# Fitting a minibinder to 4a-hydroxytetrahydrobiopterin dehydratase

A surface that mixes oily and charged side chains poses a chemical problem: a binder must displace water from the first kind without stranding the second. The site here, on 4a-hydroxytetrahydrobiopterin dehydratase from Alphaproteobacteria, spreads both kinds across helix, strand and loop.

Target sequence: MSRIMELPPGWKLVTSPLSLFRRYEFASYAETREFLDRLAVLSEETGLFPDLGFAKTYVNITIAGADGDRLAYAMRAASLAEADMP

Starting minibinder, 91 residues: NELKKRMLFRFFRRMKRLYLNFVADPGFTKEEVKDFGRVFHRFSFRFGRQLGYTPDEIIALIKQYIKEDPDMNADGLFFMQDLIEYVKEQQ

Predicted complex (target, then binder):
């Protein structure tokens, strides 16, 4: 069941402290807001709440740790961000 | 414990700073700031719940954060008080 998942494209493994980081940029406020709503659902479903920085056209995601659950969160966040939203 | 509280206060501080940036940015409409405010409150409340705090404990921690934050201004205070009301509504 548990596997170490690969880091999704564009995500960075950060040390000191150990974390996963990704910045997503969007064409509009509406797309950024939609992504944040989707992230909120993901966080509620998984119980994982990353540190977020965001504005009208970007979201910066920092997930403390790098275990399998956090990697899975990153993979799902990537799917949400890469959904057809231009 | 003290670690969980520091994690939650860090989260509160980040959300408050984002809110203040939106309030100060002439490119944000009042409606957009309100929309993002709901996002901030949803994340803050649910994170506190995930750390194991009850809604009443989260309210107490918000009040403690307000008291201890050296950079609290009127807009930040409004934001944190609005978070208290948000949490009450979830009960």
């Amino acid at each position: 069941m548990s596997r170490i998942m690969e880091l999704p494209p564009g995500w960075k493994l950060v040390t000191s402290p150990l974390s996963l980081f990704r910045r997503y940029e969007f064409a509009s406020y509406a797309e950024t807001r939609e992504f944040l709503d989707r992230l909120a659902v993901l966080s509620e479903e998984t119980g994982l709440f990353p540190d977020l920085g965001f504005a009208k056209t970007y979201v910066n995601i920092t997930i403390a740790g790098a275990d399998g659950d956090r990697l899975a969160y990153a993979m799902r966040a990537a799917s949400l961000a890469e959904a057809d939203m231009p | 414990n003290e670690l969980k509280k520091r994690m939650l206060f860090r989260f509160f501080r980040r959300m408050k700073r984002l809110y203040l940036n939106f309030v100060a940015d002439p490119g944000f409409t009042k409606e957009e700031v309100k929309d993002f405010g709901r996002v901030f409150h949803r994340f803050s409340f649910r994170f506190g719940r995930q750390l194991g705090y009850t809604p009443d404990e989260i309210i107490a921690l918000i009040k403690q954060y307000i008291k201890e934050d050296p950079d609290m201004n009127a807009d930040g205070l409004f934001f944190m008080q609005d978070l208290i009301e948000y949490v009450k509504e979830q009960q």

Computation, not experiment, supplies every structure here and decides whether a change strengthens, weakens or maintains binding. Each step alters the binder and is compared with the current lead, the best design so far. Changes carry forward only when they produce a new lead.

## Step 1

Problem: What does Glu32Arg, a charge reversal in the binder's second helix, do?

Solution: The variant is less likely to bind, by the model. Neither it nor the starting design can be placed reliably on the target, so contacts offer no explanation.

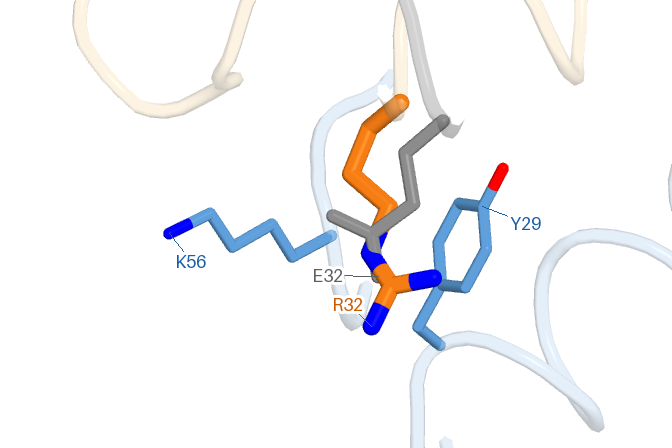
Glu32Arg near target Tyr29 and Lys56, with the old side chain gray, the new one orange and target residues blue. The close-ups each come from a single predicted structure, whose polar contacts are dashed; the text goes by what most predictions agree on, which may be fewer bonds.

## Step 2

Problem: How does Asp35Pro fare in the same helix?

Solution: It is inferior by the score. The binding arrangement remains uncertain, but proline lacks a backbone hydrogen-bond donor and may disturb the helix.

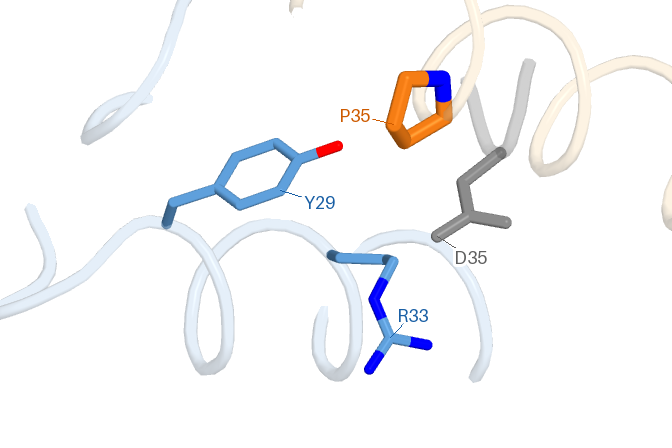
Asp35Pro beside target Tyr29 and Arg33.

## Step 3

Problem: Phe43Trp enlarges a ring on helix 2. What follows?

Solution: The score is about level, and the starting design stays. The variant does take a definite position, with tryptophan against target Ser43, Phe49, Pro50 and Leu52, suggesting room for a large ring.

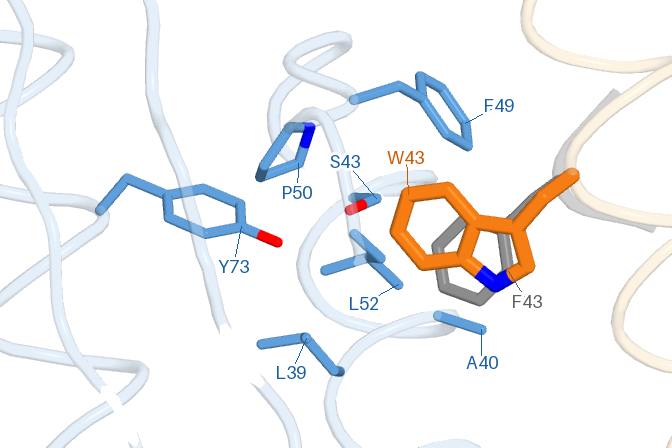
Phe43Trp among target Ser43, Phe49, Pro50 and Leu52.

## Step 4

Problem: Asp35Glu/Phe43Tyr lengthens an acid and adds a ring hydroxyl on helix 2. How does the pair compare?

Solution: By the model, binding is less likely. With no dependable structure and both changes made together, neither can be blamed individually.

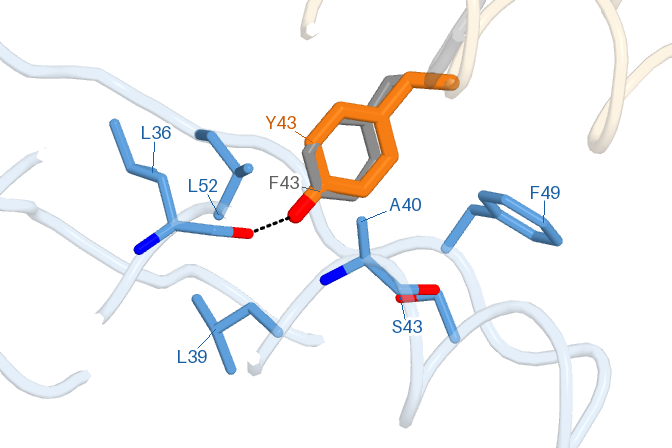
Phe43Tyr with target Leu39, Phe49 and Leu52.

## Step 5

Problem: What happens when Phe36Met replaces a helix 2 ring with a flexible chain?

Solution: The design is far superior by the score and becomes the current lead. The complex is now well defined, with binder Met36 nestled against target Tyr29, Leu36 and Phe54. Methionine probably bends to fit a hydrophobic space that suits the rigid ring poorly.

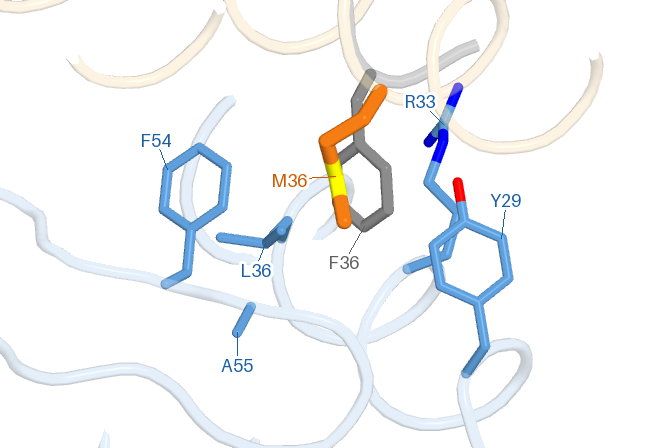
Phe36Met among target Tyr29, Leu36 and Phe54.

## Step 6

Problem: What does the same exchange do as Phe43Met?

Solution: The model finds this variant far less likely to bind. Binder Phe43 lies against target Leu39, Ala40, Phe49 and Leu52; with methionine, no reliable placement remains. Since tryptophan is tolerated in the starting design, this patch may need a broad, mostly nonpolar ring.

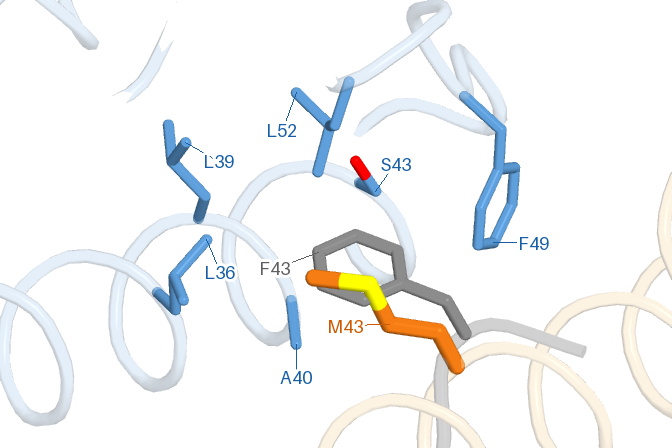
Phe43Met facing target Leu39, Ala40, Phe49 and Leu52.

## Step 7

Problem: Arg42Lys keeps a positive charge on helix 2. Does the choice of base matter?

Solution: Lysine is inferior by the score. Both side chains touch target Ala40, but the salt bridge moves from target Glu44 to Asp37. Arginine also pairs with Asp37 in a later lead, so the switch alone is a weak explanation; its broader charged group may simply fit better.

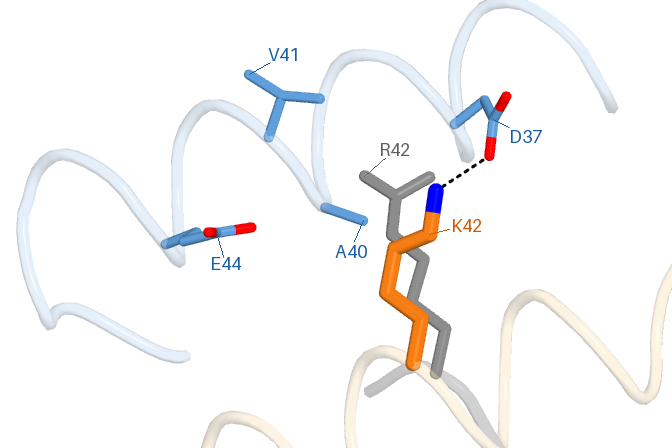
Arg42Lys near target Asp37, Ala40 and Glu44.

## Step 8

Problem: What comes of shortening a helix 2 acid with Glu32Asp?

Solution: Binding becomes far less likely, by the model. Binder Glu32 rests against target Tyr29, makes a backbone hydrogen bond with it, and forms a salt bridge to target Lys56. The aspartate variant has no trustworthy placement, perhaps because the shorter chain cannot serve both partners.

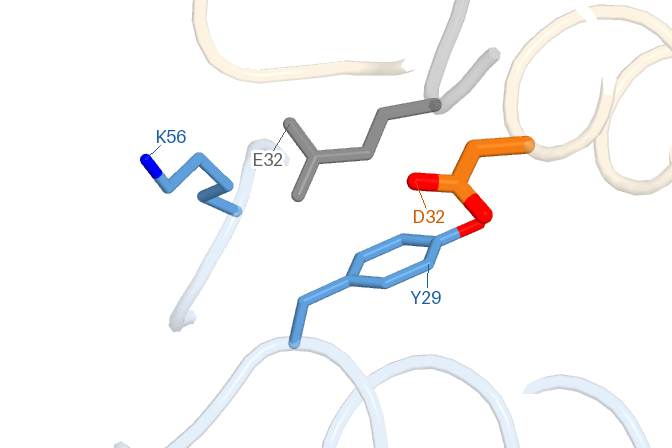
Glu32Asp with target Tyr29 and Lys56.

## Step 9

Problem: How does Phe40Met, also on helix 2, compare?

Solution: Far superior by the score, it becomes the current lead. Old and new side chains both contact target Phe54, so the partners do not explain the gain. A flexible chain may settle more comfortably against that ring.

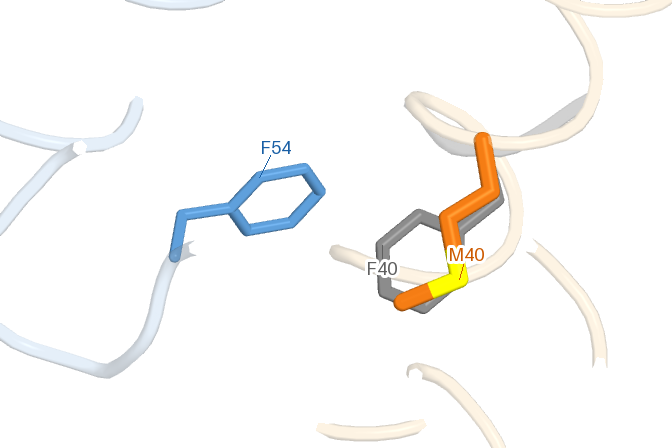
Phe40Met beside target Phe54.

## Step 10

Problem: Val39Glu puts an acid midway along helix 2. What is the effect?

Solution: The result is far inferior by the score. Valine touches target Arg33 and Leu36. Glutamate keeps both, adds a salt bridge to Arg33 and hydrogen-bonds to the backbone of target Asp37, while binder Met36 also reaches Arg33. However, the new acid sits close to Asp37's negative charge. Repulsion and the cost of shedding water plausibly outweigh the added contacts.

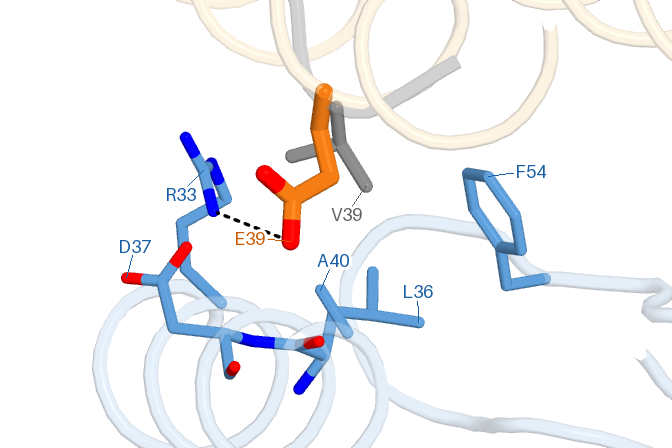
Val39Glu among target Arg33, Leu36 and Asp37.

## Step 11

Problem: Phe22Leu/Phe47Trp shrinks a helix 1 residue and enlarges one on helix 2. What results?

Solution: The pair is about as likely to bind, by the model, and is not kept. Binder position 22 loses target Phe54 but retains Ala55, and either ring at 47 meets target Phe49. Binder Arg46 also loses its salt bridge to target Glu44. The effects may be small or may cancel.

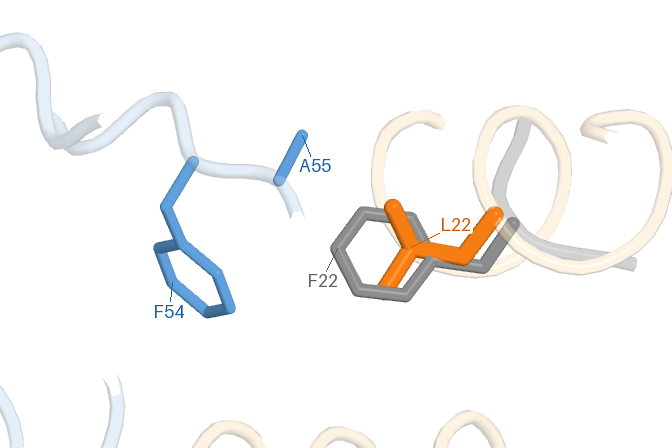
Phe22Leu near target Phe54 and Ala55.

## Step 12

Problem: What does Asp35Val, trading an acid for a nonpolar group, do?

Solution: It makes binding less likely, by the model. Binder Asp35 hydrogen-bonds to target Tyr29 and forms a salt bridge with target Arg33. Valine merely touches Arg33, and binder Val39 loses contact with that residue. The missing polar links probably account for the decline.

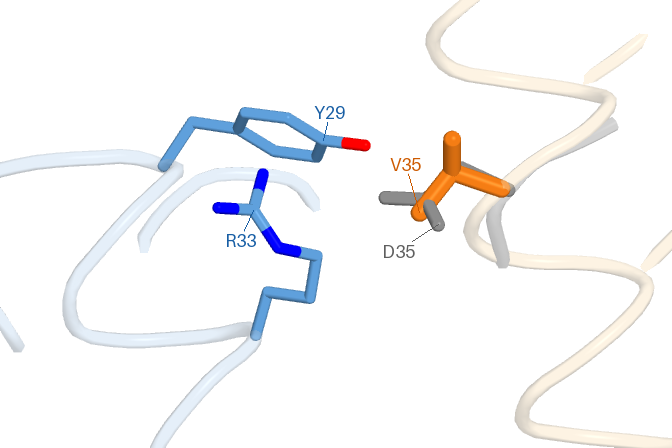
Asp35Val beside target Tyr29 and Arg33.

## Step 13

Problem: How does Arg46Tyr fare farther along helix 2?

Solution: It is comparable by the score, so the current lead stands. Tyrosine lies against target Glu44 and Phe49 as arginine does, but without the salt bridge to Glu44, which therefore seems dispensable.

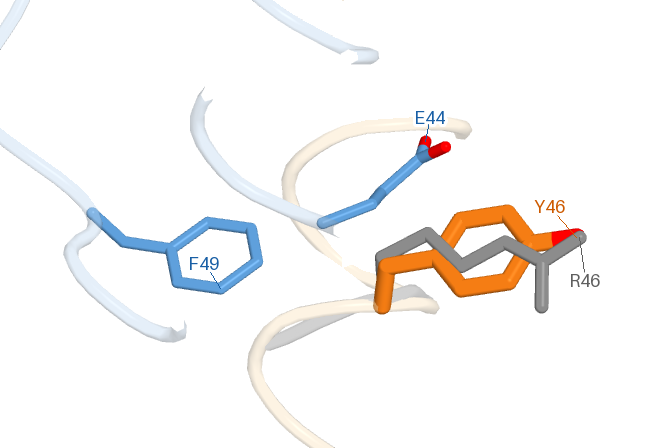
Arg46Tyr with target Glu44 and Phe49.

## Step 14

Problem: Arg14Met/Arg46Leu removes a positive charge from each of helices 1 and 2. What happens?

Solution: The design is more likely to bind, by the model, and both changes enter the current lead. Binder Met14 still touches target Asp51, and binder Leu46 still touches target Glu44 and Phe49, although the salt bridges to both acids disappear. Nonpolar packing may cost less here than burying charges, but neither change is tested alone.

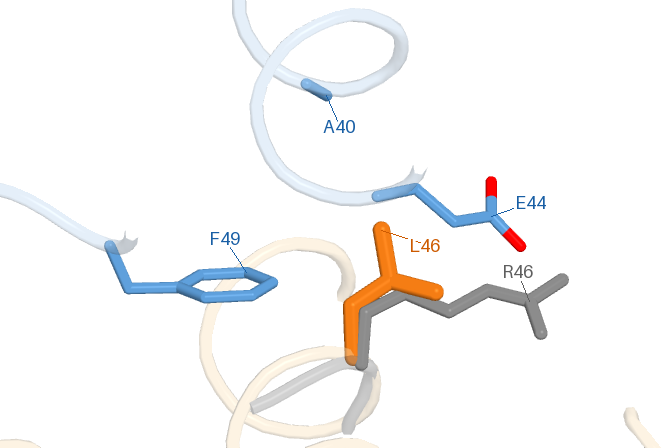
Arg46Leu near target Ala40, Glu44 and Phe49.

## Step 15

Problem: What if Leu46Gln makes that position polar?

Solution: The score hardly moves, and leucine stays. Glutamine keeps the contacts with target Glu44 and Phe49, while binder Arg42 gains a salt bridge to Glu44. Position 46 appears to accept varied chemistry.

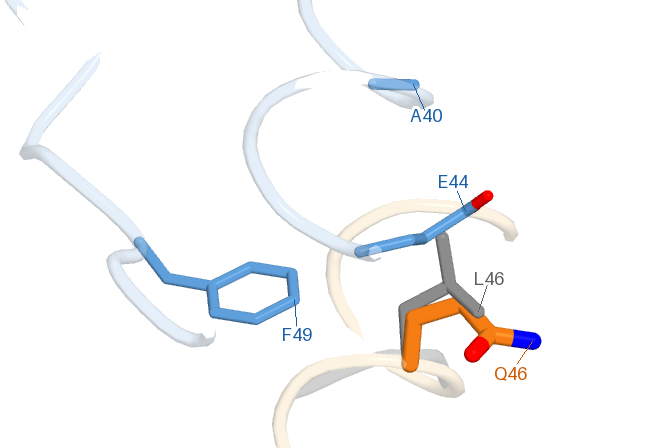
Leu46Gln near target Ala40, Glu44 and Phe49.

## Step 16

Problem: How does Gly27Ser/Arg49Lys, altering a loop and helix 2, compare?

Solution: By the model, binding is about equally likely, and neither change is retained. Serine preserves glycine's backbone hydrogen bond to target Lys56. Binder Arg49 has no stable target contact and lysine only grazes target Glu44, consistent with little effect.

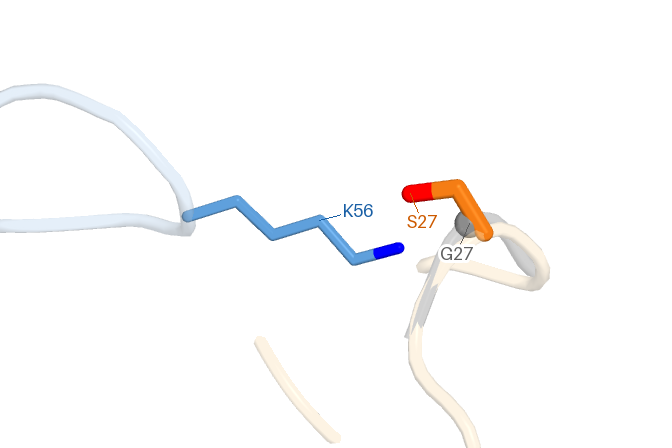
Gly27Ser beside target Lys56.

## Step 17

Problem: What does Gln50Arg do late in helix 2?

Solution: It roughly ties by the score, leaving the current lead in place. Both side chains rest against target Gly47 and Phe49. Arginine adds a hydrogen bond to the Gly47 backbone, which may simply replace one made with water.

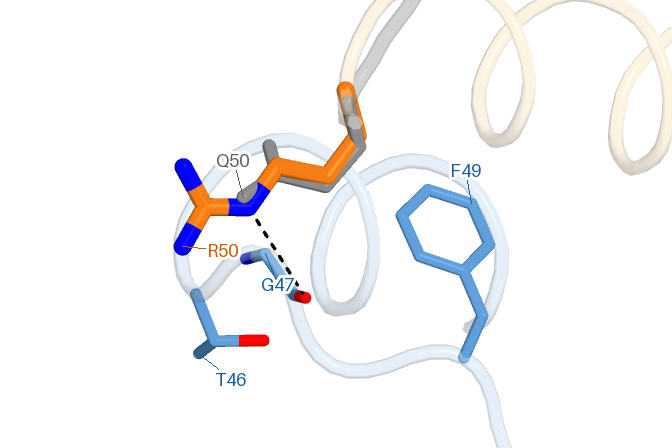
Gln50Arg with target Thr46, Gly47 and Phe49.

## The best design and what the target wants

The best design comes from step 14. It carries Arg14Met/Phe36Met/Phe40Met/Arg46Leu and is far superior to the start by the score.

Final sequence: NELKKRMLFRFFRMMKRLYLNFVADPGFTKEEVKDMGRVMHRFSFLFGRQLGYTPDEIIALIKQYIKEDPDMNADGLFFMQDLIEYVKEQQ

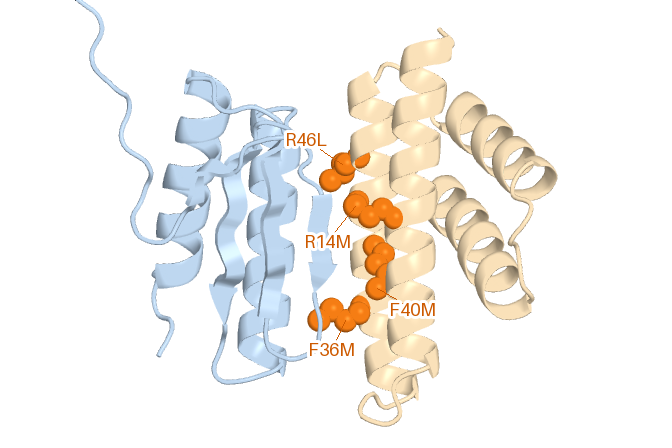
The final complex, with the target pale blue, the binder pale orange and side chains that differ from the start as orange spheres.

The predictions favor a hydrophobic stripe along binder helix 2. Flexible methionines at 36 and 40 meet target Phe54, a small nonpolar residue at 39 covers target Leu36, and a broad ring at 43 lies against target Leu39, Phe49 and Leu52. From helix 1, binder Leu18 and Phe22 add packing around target Phe54.

Around that stripe, the model prefers specific charged residues: binder Glu32 for target Lys56, binder Asp35 for target Tyr29 and Arg33, and binder Arg42 near target Asp37 and Glu44. Methionine at binder position 14 and leucine at 46 are favored as a pair, while positions 27, 46, 49 and 50 tolerate the alternatives tried.

On the binder, the predictions argue against phenylalanine at 36 or 40, a shorter acid at 32, proline or valine at 35, lysine at 42 and loss of the ring at 43. They also disfavor an acid at 39, where a new salt bridge comes with a like charge close by.